# Fitting an antibody to a DUF192 protein

Much of this site, on a DUF192 domain-containing protein from Pseudomonadota, is loop, with prolines and hydrophobic side chains lying among charges and polar backbone. An antibody Fv has to cover the greasy parts while compensating any polar group it takes away from water. All structures and binding effects here are computed, and nothing has been measured.

Target sequence: MRCLLKYSLISLLALVLSQHSYAFEREAIRLDTAKGSITIEVELAITPAERKQGLMGRDDFGPGDAMLFIYPGEQRLSFWMKGTPVSLDIIFFDGEGAWLNTAYGTIPFSLDSYSSVAPGRYVLEVVAGEAKRLGIGEGTLLLGKAGP

Starting Fv: VH: EVQLQQSGPELVQPGASVKISCKTSGYTFTDYPMHWVKQSHGKSLEWIGGINAGSGKASYKQSFKDKATLTVDKSSSTAYMELNSLTSEDSAVYYCATYPFAYWGQGTLVTVSA VL: DILLTQSPAILSVSPGERVSFSCRASQSIGKNLHWFQQRINGSPRLLIEYVSILASGIPSRFSGSGSGTDFTLTINSVESEDIADYYCQQLSYPSFTFGSGTKLEIK

Backbone model:
């Protein structure tokens, strides 16, 4: 069930693990990788609130899980691990879906900036090690939604 | 063939400092953080901290924040850990590891004389 | 910090036996648990990522299971080269805690 986004200051304790209550739309997406064309299931972070929440508090995020961040246009992207309890591979793509760079094995809770090397529009987050296992890197193309 | 080659053993006096190196090859040094791990004789492994080899920014386990300093030299693909104000409690084998823990150096024995 | 408790401290088995190593986390870590082997005078060697994914080059006699707080490493048929200490490690929190370790002996 999708949790409503508003909260009150004191009621926050009762319902307010609302930071953890975001419900992200899920989608199958396709990528062309060095290991062939793959389809992965992602949670989508499209709105500013969804992108800000990201994987904060997600200590159950593991292999096979993914989050795709979608920006309205290309911009220099900078990500951090604030509130994020698992090590990630953070994968940056440009507006054409072409791979830009990957920050591998990020340190949980780190306030270090992990940035795209050029203007990007899409960011895929998977647990540390999965980018390599899936063959995602230089030459990878994010094709978008699998199916209608 | 990822290789992490650590500097040799150290015998040091209490209160001194030591700087351990971890020279890497076989992968893109700046793509992966370097982690440092302590193992006291007969004891388990203890994570000290990790450093983003690209940005140079380090994160530390709280108990090591005042003990260890992590740095990198990107031009030589080498990571460093400096341990300060050494006591007998710091006698241990110290490892570097990356990817993030798939590749390990051979370990560096630090002995702090009593 | 998350505490990882391994039991027993020592396992003694005959060659060819099935052996299981236990790791218990003080709070849930989902599947964010790795297993390592350390032979005498050696560096730690990654065996299993995320509970059950065999690391590159690891023989299929090694397997892992569990989730949440209870995790198991299994060697289906122990070989003499498996004499080592075994450690679990969690990757869900900032300090990357390792377990207390279990020594495997061949009798």
């Amino acid at each position: 069930m999708r949790c409503l986004l508003k909260y009150s200051l004191i009621s926050l304790l009762a319902l307010v693990l609302s930071q953890h209550s975001y419900a992200f739309e899920r989608e199958a997406i396709r990528l062309d990788t060095a290991k062939g064309s793959i389809t992965i299931e992602v949670e989508l972070a499209i709105t500013p609130a969804e992108r800000k929440q990201g994987l904060m508090g997600r200590d159950d995020f593991g292999p096979g899980d993914a989050m795709l961040f979608i920006y309205p246009g290309e911009q220099r992207l900078s990500f951090w691990m604030k509130g994020t309890p698992v090590s990630l591979d953070i994968i940056f793509f440009d507006g054409e879906g072409a791979w830009l760079n990957t920050a591998y094995g990020t340190i949980p809770f780190s306030l270090d900036s992990y940035s795209s090397v050029a203007p990007g529009r899409y960011v895929l987050e998977v647990v540390a090690g999965e980018a390599k296992r899936l063959g995602i890197g230089e030459g990878t193309l994010l094709l978008g939604k699998a199916g209608p | 063939e990822v290789q992490l080659q650590q500097s040799g053993p150290e015998l040091v006096q209490p209160g001194a400092s030591v700087k351990i190196s971890c020279k890497t090859s076989g992968y893109t040094f700046t793509d992966y953080p370097m982690h440092w791990v302590k193992q006291s004789h007969g004891k388990s492994l203890e994570w000290i901290g990790g450093i983003n080899a690209g940005s140079g920014k380090a994160s530390y386990k709280q108990s090591f924040k005042d003990k260890a300093t992590l740095t990198v030299d990107k031009s030589s693909s080498t990571a460093y850990m400096e341990l300060n104000s050494l006591t007998s409690e710091d006698s241990a084998v110290y490892y570097c590891a990356t990817y993030p823990f798939a590749y390990w150096g051979q370990g560096t024995l630090v002995t702090v004389s009593a | 910090d998350i505490l990882l408790t391994q039991s027993p401290a020592i396992l003694s088995v005959s060659p060819g036996e099935r052996v299981s190593f236990s790791c218990r986390a003080s709070q849930s870590i989902g599947k964010n648990l790795h297993w390592f082997q350390q032979r005498i005078n050696g560096s730690p060697r990654l065996l299993i990522e995320y509970v059950s994914i065999l690391a590159s080059g690891i023989p299929s006699r090694f397997s892992g299971s569990g989730s949440g707080t209870d995790f198991t490493l299994t060697i289906n048929s122990v070989e003499s080269e498996d004499i080592a200490d075994y450690y679990c490690q969690q990757l869900s929190y900032p300090s990357f805690t390792f377990g207390s370790g279990t020594k495997l002996e061949i009798k």

Numbering is sequential along each chain. Antibody residues are labelled heavy or light, and each mutant is built on and compared with the running best.

## Heavy Y99R + light I29W

Heavy Tyr99, in CDR-H3, lies against target Lys132 and hydrogen-bonds to it, while light Ile29 grazes target Asp59. The mutant is expected to be a much weaker binder. The tryptophan reaches target Asp59 and Pro85, but the arginine hardly meets Lys132. Facing a lysine with another positive charge is a plausible cost, though the bulky tryptophan may share the blame.

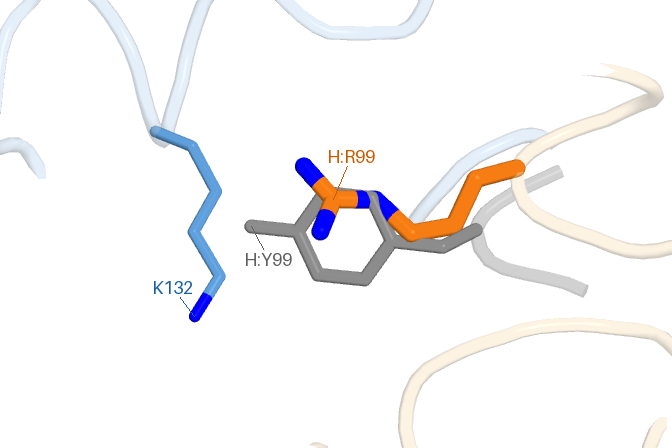
Heavy Y99R beside target Lys132, with the old side chain gray, the new one orange and target residues blue. In every panel, a dashed line is a polar contact in that particular model; only those that persist from model to model count as bonds in the text.

## Light I29V + light Y50F

Light Ile29 is marginal to the interface, whereas light Tyr50, in CDR-L2, rests on target Pro63 and Val127 and hydrogen-bonds to the Ala128 backbone. These substitutions are predicted to diminish binding sharply. The complex cannot be modelled reliably, so I can only suspect the missing tyrosine hydroxyl.

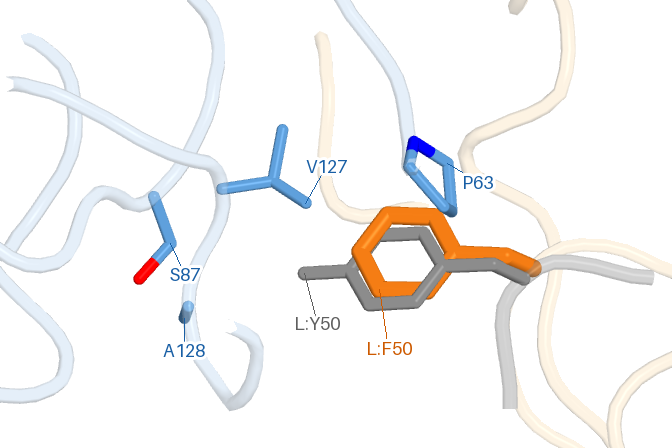
Light Y50F with target Pro63, Ser87, Val127 and Ala128.

## Light Y93G

Light Tyr93, in CDR-L3, leans on target Phe109. Removing its side chain is predicted to boost binding, and this mutant becomes the running best. Glycine only brushes target Pro108 and Phe109, so the contacts do not explain the gain. Perhaps the loop settles more easily with less bulk and a freer backbone.

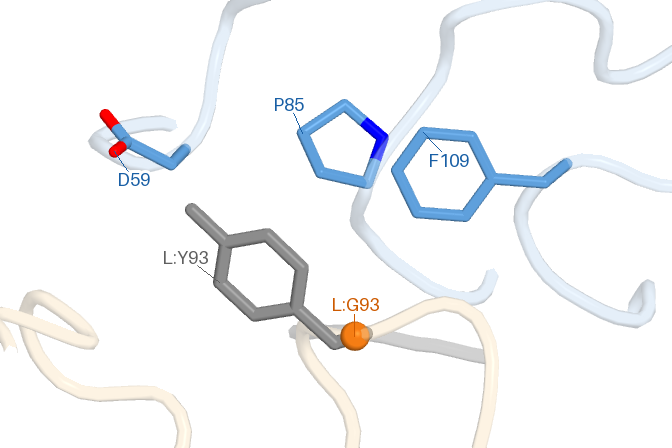
Light Y93G with target Asp59, Pro85 and Phe109.

## Heavy S55N + light L91Y

Heavy Ser55, in CDR-H2, hydrogen-bonds to target Asp112, and light Leu91 skims target Pro85, Val86, Ser87 and Pro108. A far weaker binder is expected, and no trustworthy model of the complex emerges. Tyrosine may crowd a tight spot, but its effect cannot be separated from the asparagine's.

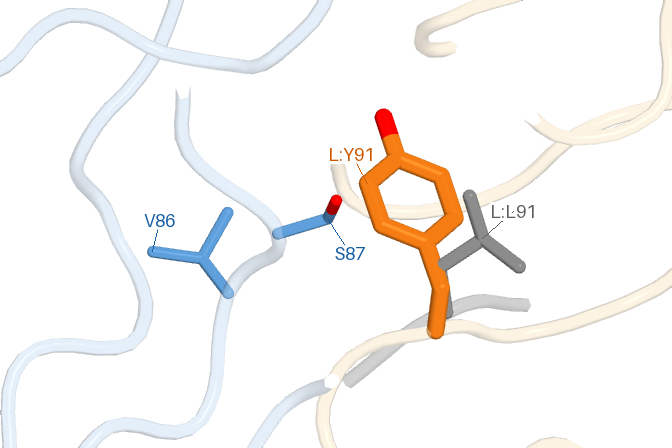
Light L91Y with target Val86 and Ser87.

## Heavy Y32R + heavy Y99V

Heavy Tyr32 sits against target Tyr104, and heavy Tyr99 against target Lys132. Replacing both is predicted to diminish binding greatly. Arginine keeps the Tyr104 contact, valine meets target Gly105 instead of the lysine, and heavy Tyr103 picks up a hydrogen bond to Lys132. That bond seems poor compensation for losing both rings and adding positive charge nearby.

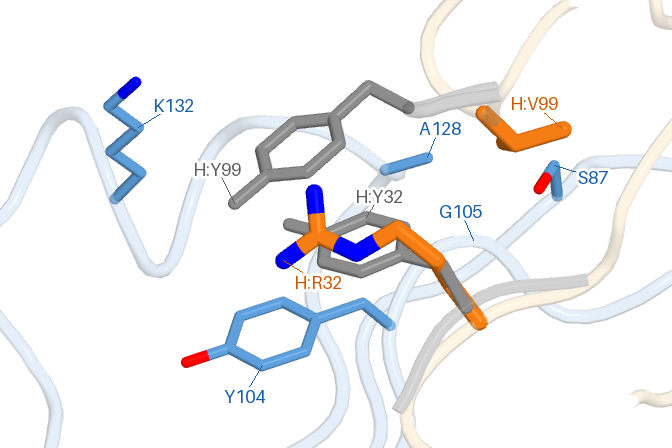
Heavy Y32R + Y99V with target Ser87, Tyr104, Gly105, Ala128 and Lys132.

## Heavy D31G + heavy Y99D

Heavy Asp31 lies against target Tyr104, with a hydrogen bond between their backbones, and heavy Tyr99 contacts target Lys132. Predicted binding is essentially unchanged, so the running best stays. Glycine retains the backbone bond, and the new aspartate forms a salt bridge with Lys132, which may offset the lost packing.

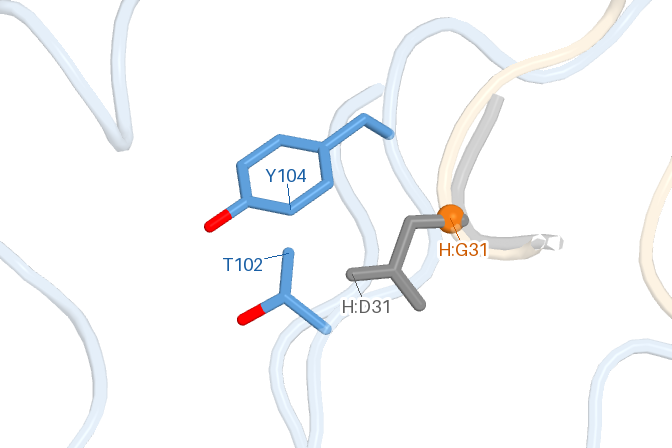
Heavy D31G with target Thr102 and Tyr104.

## Light S28K

Light Ser28, in CDR-L1, is at the fringe of target Asp59. The mutant is expected to bind about as well, and is not kept. Lysine finds no lasting partner and probably stays in solvent despite the nearby acid.

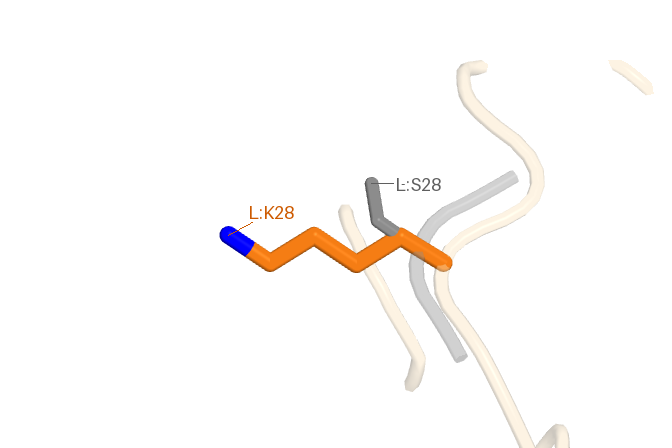
Light S28K, with no target residue close enough to be drawn.

## Heavy S55A + heavy K57R

Both positions face target Asp112, heavy Ser55 hydrogen-bonding to it and heavy Lys57 lying alongside. This mutant is expected to be a weaker binder. Arginine makes a salt bridge with Asp112, but alanine cannot keep the hydrogen bond. An exposed ion pair may be worth less here than a well-placed hydroxyl.

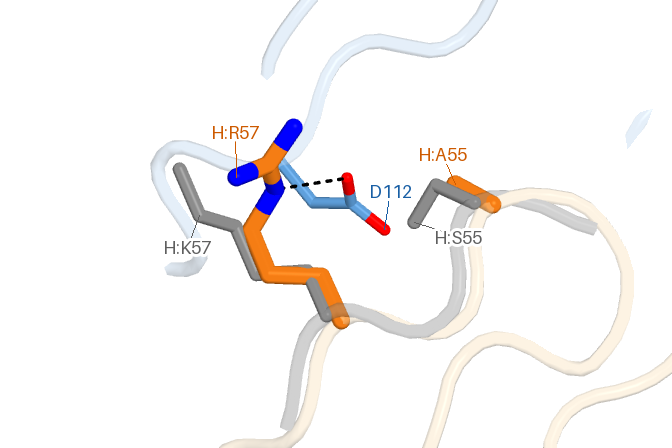
Heavy S55A + K57R around target Asp112.

## Light G30M + light Y50F

Light Gly30 grazes target Asp59, and light Tyr50 bonds to the target Ala128 backbone while covering Pro63 and Val127. The prediction is for greatly diminished binding, with no dependable placement of the antibody. Both Y50F mutants behave this way, which implicates the hydroxyl, although neither tests it alone.

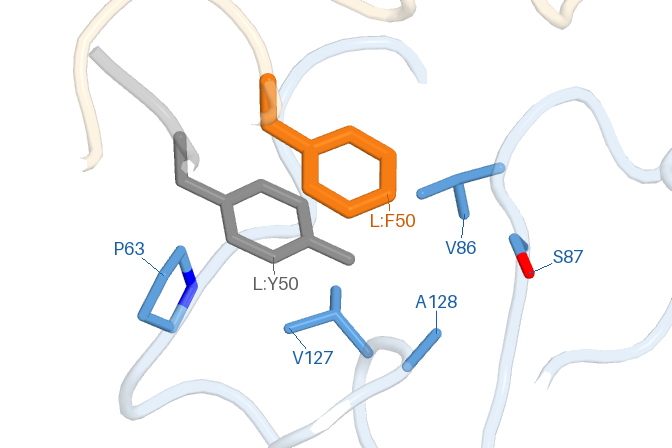
Light Y50F with target Pro63, Val86, Ser87, Val127 and Ala128.

## Heavy K57G + heavy P100I

Heavy Lys57 lies along target Asp112, and heavy Pro100, in CDR-H3, scarcely reaches target Ala128. Together the substitutions are predicted to boost binding, and both join the running best. Glycine largely gives up Asp112, while isoleucine settles against Ala128. Heavy Tyr32 now hydrogen-bonds to target Lys132, and heavy Tyr99 contacts and hydrogen-bonds to target Asp89. Replacing proline may let the loop seat better, but either substitution could contribute.

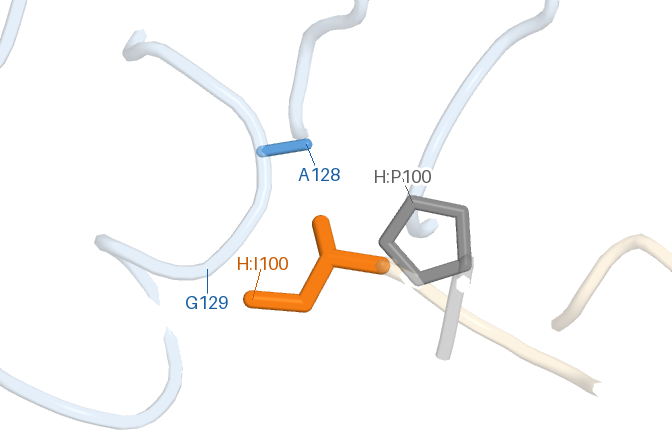
Heavy P100I with target Ala128 and Gly129.

## Heavy G50Q + light G93D

Heavy Gly50 just reaches target Ile107, and light Gly93 brushes target Pro85, Pro108 and Phe109. The result is expected to be a much weaker binder. Glutamine presses on Ile107 and aspartate on Phe109, and new contacts appear elsewhere, including a hydrogen bond from light Ser92 to the Pro85 backbone. However, heavy Asp31 loses its backbone bond to target Tyr104, and heavy Tyr32 loses target Lys132. Polar bulk against hydrophobic surface may be shifting the whole antibody.

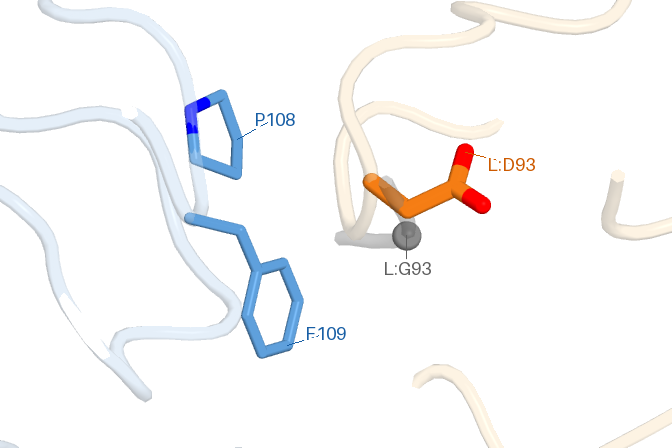
Light G93D with target Pro108 and Phe109.

## Heavy Y32D + heavy I100L

Heavy Tyr32 spans target Tyr104 and Lys132, hydrogen-bonding to the latter, and heavy Ile100 rests on target Ala128. The pair is predicted to diminish binding. Aspartate still meets Tyr104 and forms a salt bridge with Lys132, leucine keeps Ala128, and light Gly93 gains a backbone bond to target Pro85. Yet heavy Tyr99 loses target Asp89 and Tyr104, suggesting that one or both original neighbours hold it in place.

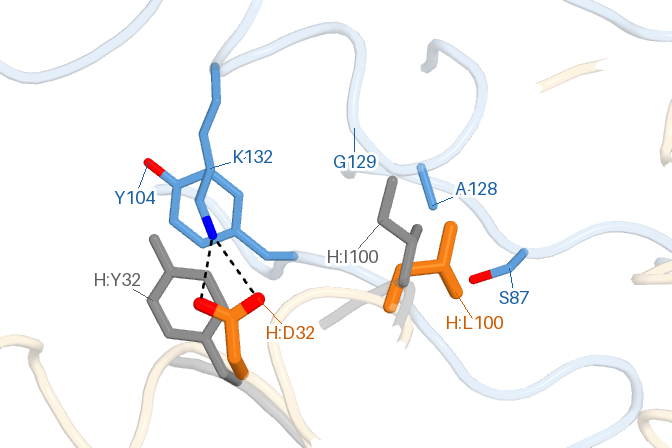
Heavy Y32D + I100L with target Ser87, Tyr104, Ala128, Gly129 and Lys132.

## Heavy S55N + light F96G

Heavy Ser55 hydrogen-bonds to target Asp112, and light Phe96, in CDR-L3, covers target Pro108. Here a far weaker binder is expected. Asparagine keeps the Asp112 bond and adds one to the target Ser113 backbone, but glycine leaves Pro108. Heavy Asn52 also loses packing against Asp112, as does heavy Tyr99 against target Asp89. I suspect the missing ring, though both S55N mutants fare badly.

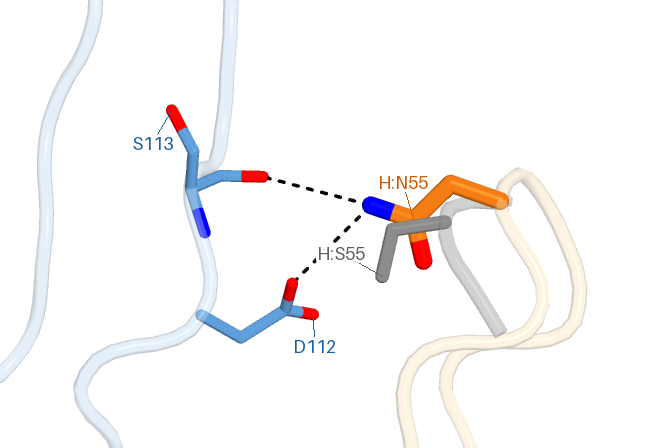
Heavy S55N with target Asp112 and Ser113.

## Light N32H

In the running best, light Asn32 only skirts target Asp59, Phe61 and Val86. Histidine is predicted to leave binding much the same, and the running best stands. It hydrogen-bonds to the Phe61 backbone and lies against Val86, while light Gly93 gains a backbone bond to target Pro85. Heavy His35 loses target Ile107, so gains and losses may cancel.

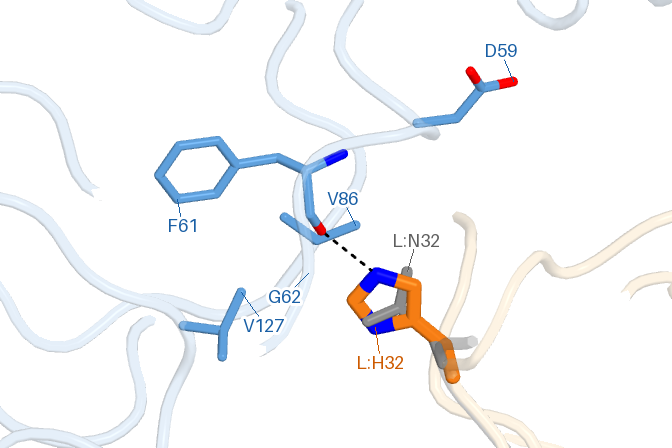
Light N32H with target Asp59, Phe61, Gly62, Val86 and Val127.

## Light N32H + light S92L

Light Asn32 skirts target Asp59, Phe61 and Val86, and light Ser92 makes glancing contact with target Pro85, Val86, Pro108 and Phe109. This mutant is expected to be a stronger binder and becomes the running best. The changes seen with histidine alone recur, and leucine now fits against Asp59 and Pro85. Since N32H alone is neutral, leucine appears to supply the gain, probably by covering the proline, though it may need the histidine beside it.

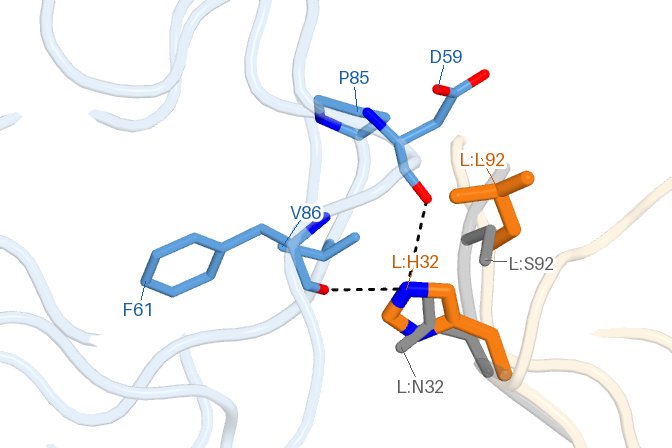
Light N32H + S92L with target Asp59, Phe61, Pro85 and Val86.

## What this target wants

The overall best carries heavy K57G + P100I and light N32H + S92L + Y93G. Its interface is modelled with confidence, and it is expected to be a much stronger binder than the starting Fv.

Final Fv: VH: EVQLQQSGPELVQPGASVKISCKTSGYTFTDYPMHWVKQSHGKSLEWIGGINAGSGGASYKQSFKDKATLTVDKSSSTAYMELNSLTSEDSAVYYCATYIFAYWGQGTLVTVSA VL: DILLTQSPAILSVSPGERVSFSCRASQSIGKHLHWFQQRINGSPRLLIEYVSILASGIPSRFSGSGSGTDFTLTINSVESEDIADYYCQQLLGPSFTFGSGTKLEIK

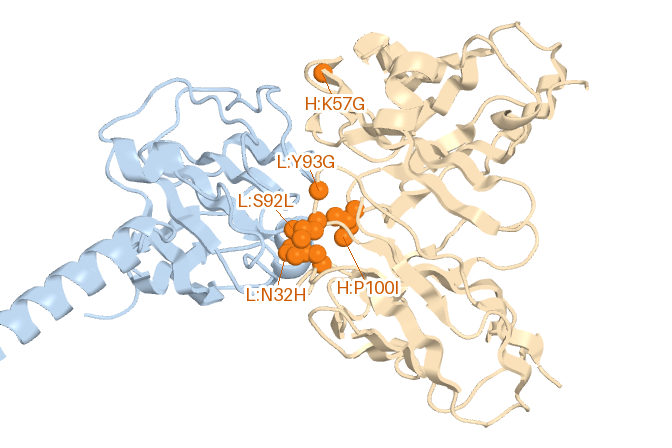
The final complex, with the target pale blue, the antibody pale orange and side chains that differ from the start as orange spheres.

On the heavy chain, the predictions favor tyrosines at 32 and 99, combining ring packing around target Tyr104 with hydrogen bonds to target Lys132 and Asp89, respectively. They favor isoleucine at 100 against target Ala128, and polar Asn52 and Ser55 facing target Asp112. Heavy 57 can do without a positive charge.

On the light chain, they favor Tyr50, hydroxyl included, at the target Ala128 backbone, and Phe96 over target Pro108. Leucine suits position 92 against target Pro85, with histidine at 32 nearby and glycine at 93.

They argue against positive charge near target Lys132, polar bulk against target Ile107 and Phe109, and stripping away the rings at heavy 32 or light 96, though these warnings rest on paired substitutions. No mutant that adds a salt bridge is predicted to boost binding, so close fit looks the better investment.